# Side-chain substitutions in a nanobody directed at ribosomal protein uS10

The target is uS10, a protein of the small ribosomal subunit, from the Parcubacteria group. The site is a largely hydrophobic surface where a helix and the loop after it meet two strands, one of them at the C terminus.

Target sequence: MAKETKSQKKKQDEKSKSDYTPRIRIKIKSYDYRVIDETLKEIISAVSRSGAKVVGPIFLPTVKRKYTVLRSSFVHKNSQDQFEKRIHNRLVDIMDFNHQTLEILRSLNLPAGVDVEIKM

Starting nanobody: QVQLQESGGGLVQAGGSLRLSCAASERTYNFAAMGWFRQGPGKEREFAAAISMIFPRTYYADSVKGRFTISRDNDKNTVYLQMNSLKPDDTAVYYCAASREAGSRLYGKADKYDYWGQGTQVTVSS

Here is the predicted structure of the unmutated complex.
Amino acid sequence: MAKETKSQKKKQDEKSKSDYTPRIRIKIKSYDYRVIDETLKEIISAVSRSGAKVVGPIFLPTVKRKYTVLRSSFVHKNSQDQFEKRIHNRLVDIMDFNHQTLEILRSLNLPAGVDVEIKM
Amino acid sequence: QVQLQESGGGLVQAGGSLRLSCAASERTYNFAAMGWFRQGPGKEREFAAAISMIFPRTYYADSVKGRFTISRDNDKNTVYLQMNSLKPDDTAVYYCAASREAGSRLYGKADKYDYWGQGTQVTVSS
Repeated sequence: MAKETKSQKKKQDEKSKSDYTPRIRIKIKSYDYRVIDETLKEIISAVSRSGAKVVGPIFLPTVKRKYTVLRSSFVHKNSQDQFEKRIHNRLVDIMDFNHQTLEILRSLNLPAGVDVEIKM
Repeated sequence: QVQLQESGGGLVQAGGSLRLSCAASERTYNFAAMGWFRQGPGKEREFAAAISMIFPRTYYADSVKGRFTISRDNDKNTVYLQMNSLKPDDTAVYYCAASREAGSRLYGKADKYDYWGQGTQVTVSS
């Protein structure tokens, strides 16, 4: 595929050609940075064993979520509890993957505390 | 052009079982997720089940959890929905759908699925 193709033809050319370089973009989210980093390490190791190329990881900004909880058995004007949860985000792209890559990813033991988002 | 073809629908007594199939015209690993939605008479289309095509993750609506099982056969480019312990409330047109995006917050969102089948009717008699 020639580089002179304008960016405006992006989606259409991919549909009509047998030369397709697929990418798997994985965003990993967890409240526990230790769990997310261990999971990231497992994914990278597995993908590398298959001969696929890993781009990243990218440490995306942490998302904060705040919660106010009013205790039912105790109420004081300044007794509301505020809790903060941090959602850690990591991004990795997998390039040049093959069937073995997909089989390895399907066999990974992902921890329950990890949410994975995929975009292809 | 992606095409999805459902099969396996029909009439079944309450407590019975059916297995739906969804055959894809492209390799199933070209999608991040595949799933099943259903639409009962006079109701909005609702999520039933989804499976990640990349990781070993499955997702179910609370109304079908424990009774339905989603699975895949990548060699046949097919996703299955095994429906057990069927109830009259399960009566619906079941649609297969595919997405290039997947995630625990995305599987239930119909607007994230770009490819849809024609649907197959499931009728559960009391």

Residues are numbered sequentially along each chain, without an antibody numbering scheme. Every structure here is predicted, and every outcome is inferred from those structures rather than measured.

At the start, the binder's CDR2 rests on target residues including I26, L105, L110 and I118, while its CDR3 forms backbone hydrogen bonds with target I118 and M120. Each variant is made from the running best and compared with it.

## 1. E101->W and S104->N

In the binder's CDR3, E101 lies against target K119, and S104 hydrogen-bonds to target D115. The predicted effect of replacing both is positive, and this variant becomes the running best. W101 still meets K119, whereas N104 only grazes D115. The indole may offer the lysine's aliphatic stem a broader surface, though neither substitution is tested alone.

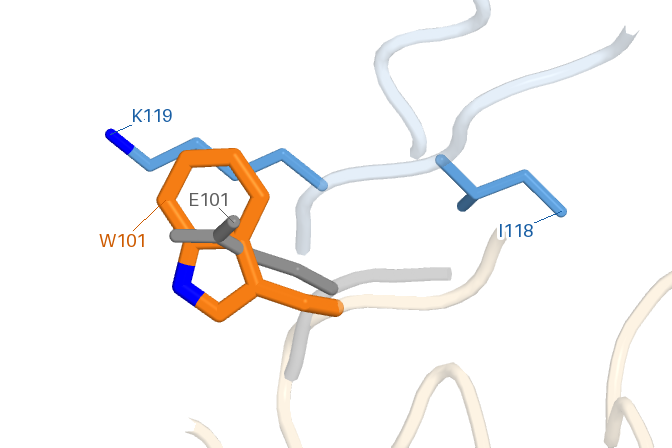
E101->W beside target I118 and K119, with the old side chain gray, the new one orange and target residues blue. In every panel, a dashed line is a polar contact in that particular model; a bond that most other predictions lack is treated as absent in the text.

## 2. Y29->G and P56->R

Binder Y29, in CDR1, has no consistent target contact in the running best, while P56, in CDR2, leans on target R106. This pair is expected to hurt greatly. No reliable complex is predicted, so new contacts are unknown. An arginine beside R106 could be repelled, and losing proline or adding glycine could loosen the loops.

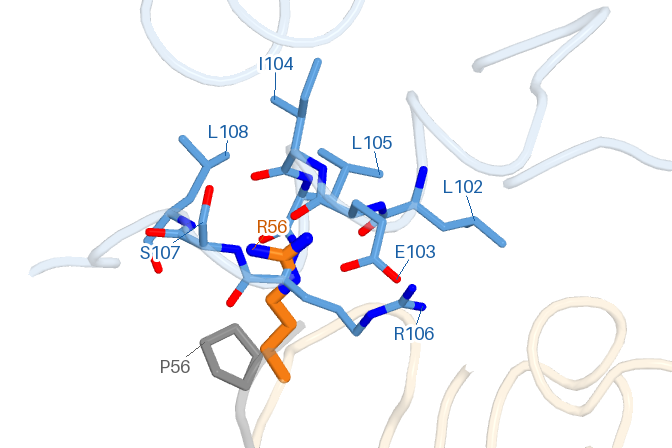
P56->R, overlaid on the earlier design's pose, near target L105, R106 and S107.

## 3. F55->I and R57->N

Binder F55 reaches from CDR2 into a pocket of target I26, I43, L105, L110, V116 and I118, and binder R57 rests on L110. The predicted effect is about neutral, so the running best stands. I55 retains only target V116 and I118, N57 skims L110, and binder A102 loses its packing against I118. These thinner contacts do not explain why the variant holds level.

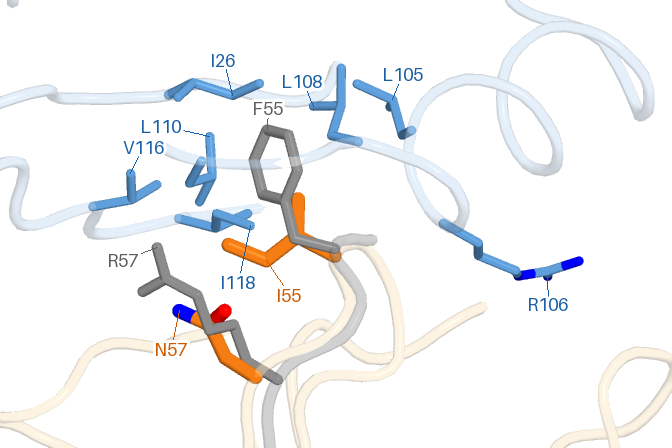
F55->I and R57->N among target I26, L110, V116 and I118.

## 4. I54->F and R57->I

In CDR2, binder I54 touches target I24, L105, I118 and M120 and shares a backbone hydrogen bond with R106; binder R57 meets target L110. The substitutions are expected to hurt and are dropped. Those contacts all persist, and F54 adds target L102, so the cause is not evident. The ring may fit awkwardly, or isoleucine may suit position 57 less than a polar residue does.

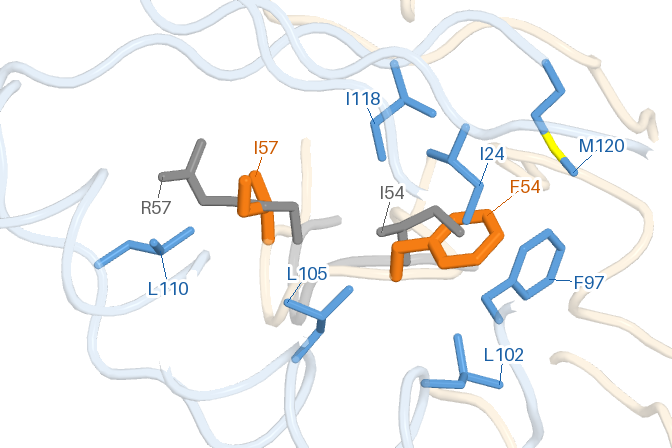
I54->F and R57->I with target I24, L102, L110 and M120.

## 5. Y29->R and I54->T

Binder Y29 lacks a stable partner, whereas I54 sits among target I24, L105, I118 and M120. Here the predicted effect is strongly negative, and the binder cannot be placed with confidence. Threonine plausibly brings an unsatisfied hydroxyl into nonpolar surroundings, although the new charge in CDR1 may also contribute.

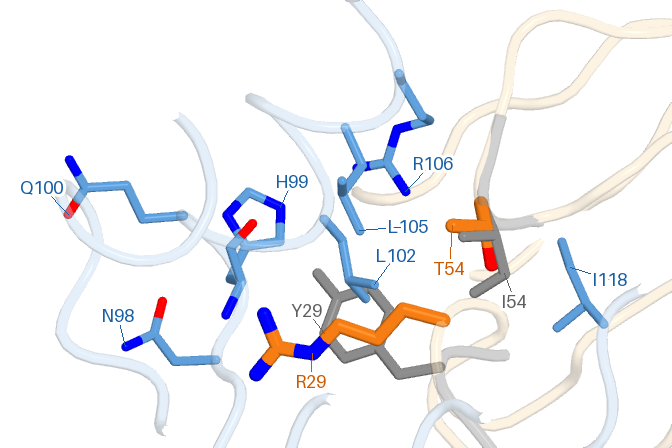
I54->T and Y29->R, set onto the earlier design's pose, near target H99, L102, L105 and I118.

## 6. P56->A and R57->S

These neighbouring binder residues lie against target R106 and L110, respectively. Replacing them is expected to hurt badly. A56 still reaches R106, but S57 makes no lasting contact. Losing both the proline's rigidity and the arginine's reach may leave CDR2 poorly seated.

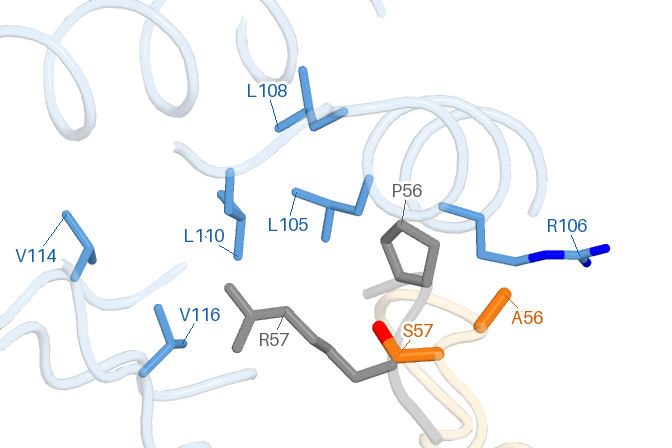
P56->A and R57->S beside target R106, L110 and V114.

## 7. F31->I, F55->L and N104->R

Binder F31, in CDR1, brushes target M120, binder F55 fills the hydrophobic pocket, and binder N104 grazes target D115. Together the substitutions are expected to help, and all three are carried forward.

R104 now forms a salt bridge with target D115, and L55 keeps every pocket contact except I43, while I31 remains marginal. Binder P56 also gains target L110, and R57 hydrogen-bonds to the backbone of target P111. Charge pairing and a better-seated CDR2 are both plausible reasons, and this variant cannot separate them.

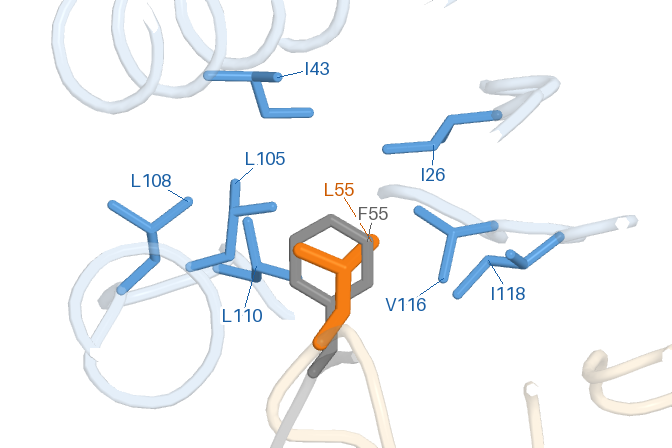
F55->L among target I26, I43, L105, L110, V116 and I118.

## 8. I31->T and A102->M

Binder I31 only skims target M120, while A102, in CDR3, both packs against target I118 and pairs with its backbone. The predicted effect is negative. T31 stays marginal, and M102 keeps the backbone bond but loses the packing. A small side chain may fit better here, and gains elsewhere, including a hydrogen bond from binder N74 to target R106, apparently do not compensate.

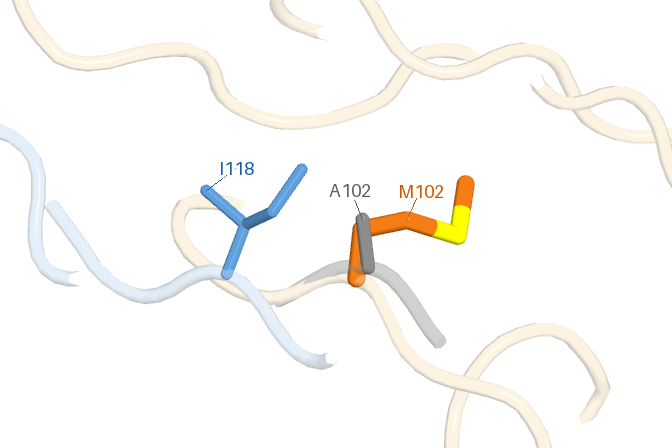
A102->M next to target I118.

## 9. I54->S, P56->D and G103->Y

Binder I54 contacts target I24, I118 and M120; P56 rests on target R106 and L110; and G103, in CDR3, lightly touches target V116 and E117. The combination is expected to hurt severely, and it yields no dependable pose. Polar groups on a hydrophobic surface, or a bulky ring in place of glycine, could each be responsible.

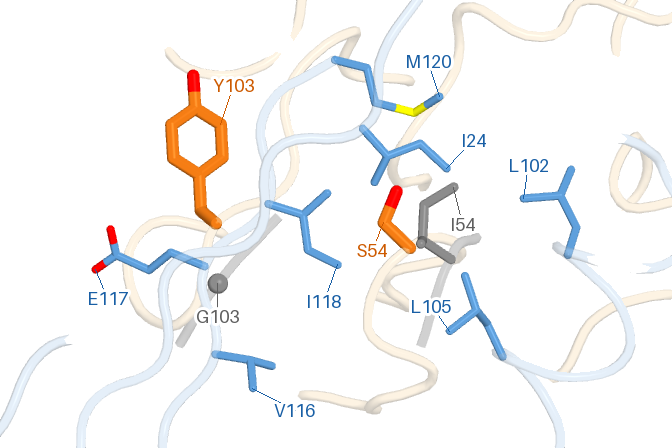
I54->S and G103->Y, superimposed on the earlier design's pose, with target I24, V116, E117 and I118.

## 10. L55->I, R105->Y and L106->I

Binder L55 occupies the pocket. In CDR3, binder R105 lies near the similarly charged target K29, and binder L106 touches target E117. Changing all three has a negative predicted effect. The charge proximity disappears and Y105 grazes target D115, but I55 loses target I26 and L105, and I106 leaves E117. Poorer packing is a likely cause, though isoleucine at 55 is tolerated in variant 3, so CDR3 may share the blame.

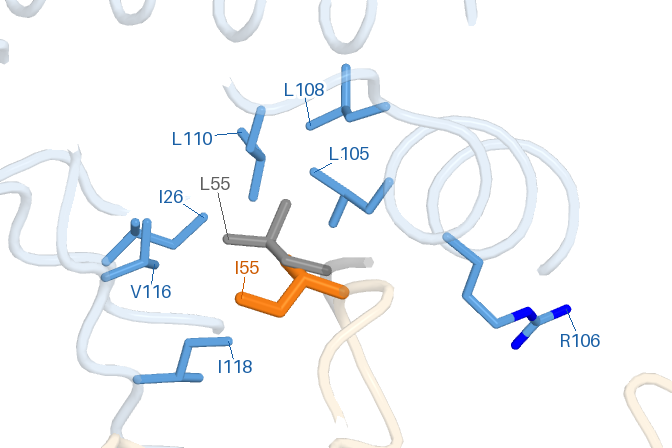
L55->I among target I26, L105, L110 and I118.

## 11. Y29->F, R57->S and R104->S

Binder Y29 now brushes target M120. R57 lies on target L110 and hydrogen-bonds to the backbone of P111 and V114, while R104 pairs with target D115. This variant is expected to hurt. Neither F29 nor S57 holds a contact, S104 trades the salt bridge for a hydrogen bond, and binder L55 loses target I26. The loss of the arginines' interactions probably explains the decline.

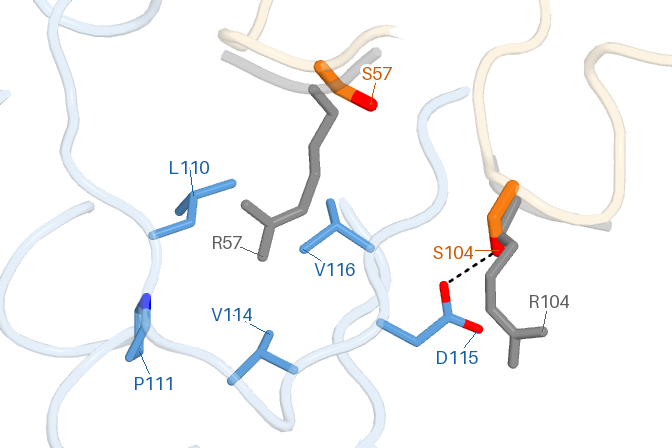
R57->S and R104->S with target L110, P111, V114 and D115.

## 12. Y29->N, L55->P and R57->L

Binder Y29 is peripheral, L55 sits in the pocket, and R57 engages the target loop at L110, P111 and V114. The predicted effect is sharply negative, with no trustworthy complex to inspect. Proline may distort CDR2 and underfill the pocket, and leucine's side chain cannot donate the hydrogen bonds that arginine's can.

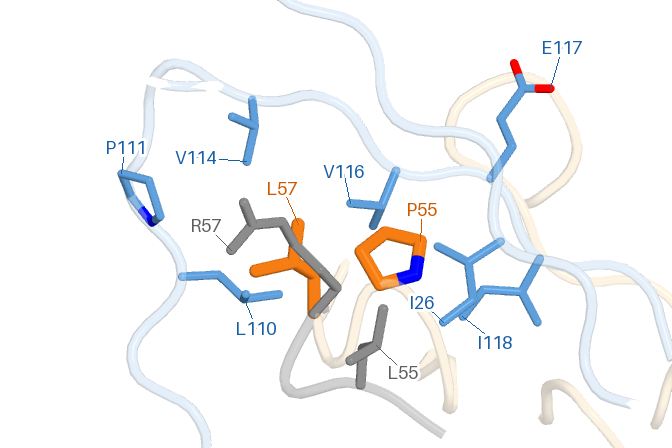
L55->P and R57->L, placed on the earlier design's pose, near target I26, L110, P111 and V114.

## 13. I31->N, I54->L and R57->V

Binder I31 grazes target M120, I54 lies against target I24, I118 and M120, and R57 holds the target loop. These substitutions are expected to hurt a great deal. N31 stays marginal and L54 retains the isoleucine's partners, but V57 loses the loop hydrogen bonds and scarcely reaches target L110. Binder L55 also loses target I26. The contacts point toward position 57, although the altered shape at 54 may matter too.

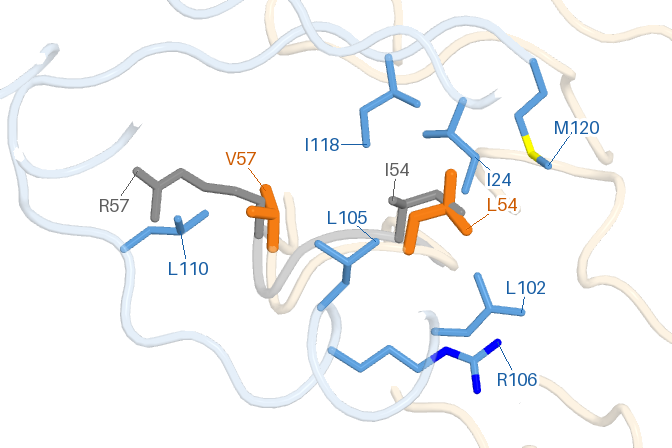
I54->L and R57->V beside target I24, L110, I118 and M120.

## 14. R57->S, G103->S and Y107->R

Binder R57 bonds to the target loop, G103 skims target V116 and E117, and Y107, in CDR3, has no regular partner. A large negative effect is predicted. S103 gains target E117 and R107 remains unengaged, while S57 gives up the hydrogen bonds. Binder A32, L55 and P56 lose target I118, I26 and L110, respectively, which suggests a wider loosening of the interface.

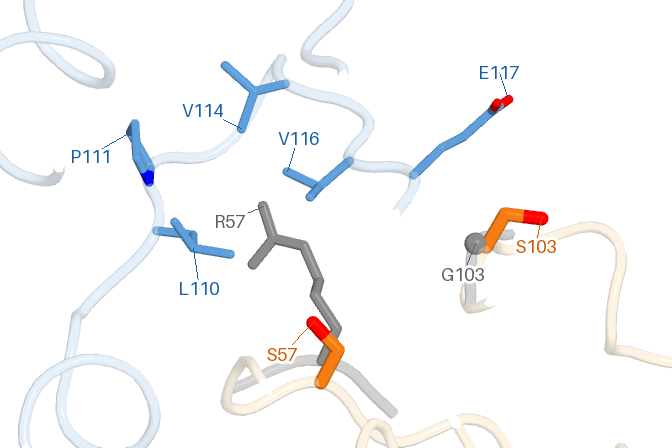
R57->S and G103->S with target L110, P111, V114 and E117.

## 15. I31->W and G103->Y

Both binder residues make only glancing contacts, I31 with target M120 and G103 with target V116 and E117. Enlarging them is expected to hurt greatly, and no convincing pose emerges. Variant 9 also carries Y103 and fares similarly, hinting that there is little room beside the target strand, though tyrosine is never tested alone.

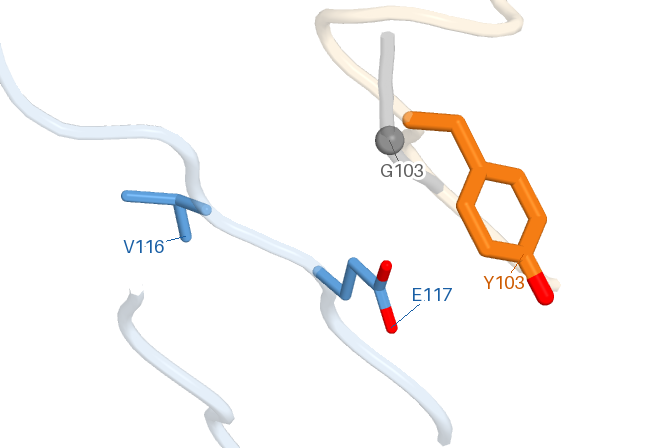
G103->Y next to target V116 and E117.

## 16. T28->I, Y29->V and W101->Q

In CDR1, binder T28 has no stable contact and Y29 brushes target M120; in CDR3, W101 lies against target K119. The predicted effect is positive, making this the running best. Neither I28 nor V29 engages the target steadily, and Q101 only grazes target I118 and K119, but binder N30 now packs against M120. CDR1 may have settled more favorably, although the contacts explain the gain only in part.

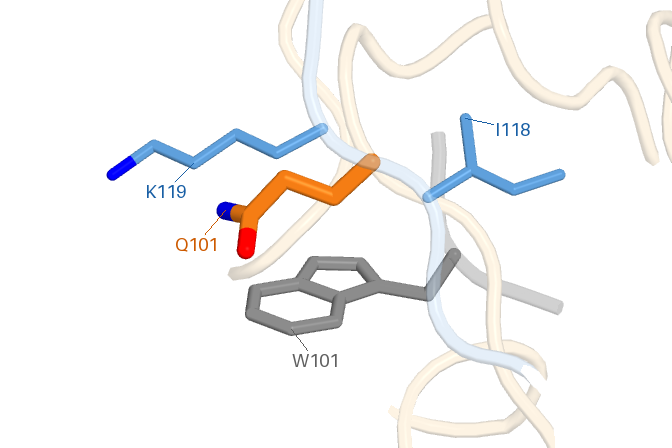
W101->Q beside target I118 and K119.

## 17. M53->K and I54->Y

In CDR2, binder M53 and I54 both hydrogen-bond through their backbones to target R106, and I54 also meets target I24, I118 and M120. The pair is expected to hurt severely, leaving the binder's placement uncertain. Lysine may be repelled by R106, and tyrosine may be too large or too polar for the hydrophobic patch.

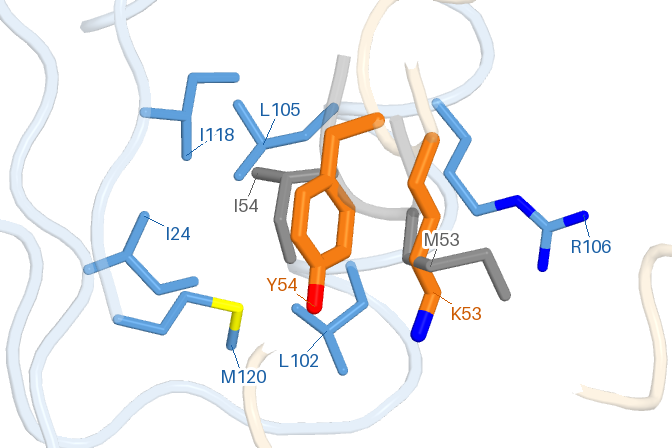
I54->Y and M53->K near target I24, R106, I118 and M120.

## The final design and what the predictions favor

Variant 16 is the best design overall, and its predicted effect relative to the start is strongly positive. It combines variants 1, 7 and 16, for the net substitutions T28->I, Y29->V, F31->I, F55->L, E101->Q and S104->R, and its interface is predicted with confidence.

Final nanobody: QVQLQESGGGLVQAGGSLRLSCAASERIVNIAAMGWFRQGPGKEREFAAAISMILPRTYYADSVKGRFTISRDNDKNTVYLQMNSLKPDDTAVYYCAASRQAGRRLYGKADKYDYWGQGTQVTVSS

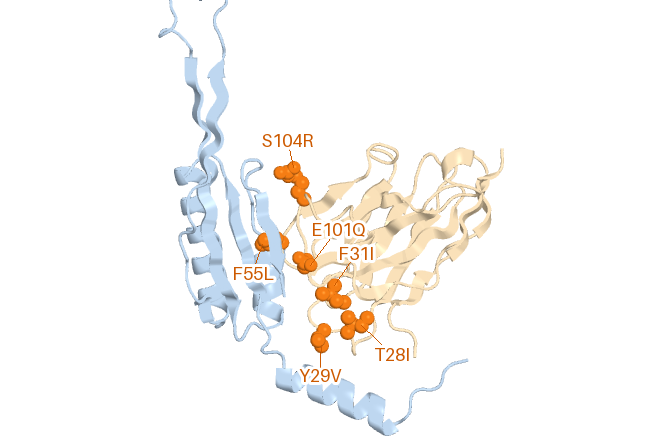
The whole final complex, with the target pale blue, the binder pale orange and side chains that differ from the start as orange spheres.

Because every variant changes several residues, preferences at single positions remain inferences. The predictions favor a hydrophobic CDR2 core, with isoleucine at binder position 54 against target I24, I118 and M120, and leucine at 55 in the pocket of target I26, L105, L110, V116 and I118. Proline at 56 covers target R106 and L110, and arginine at 57 reaches the backbone of target P111 and V114. Asparagine at 57 is tolerated once, in a background lacking those bonds.

In CDR3, the predictions favor backbone pairing from binder R100 and A102 to target M120 and I118, small residues at 102 and 103, and arginine at 104 opposite target D115. Binder positions 28, 29, 31 and 101 appear more adaptable, while N30 and A32 rest on target M120.

The changes to avoid in the binder are polar or aromatic residues at 54, proline at 55, charges at 56, serine or aliphatic residues at 57, and added bulk at 102 or 103. Each occurs only in variants that are expected to hurt binding.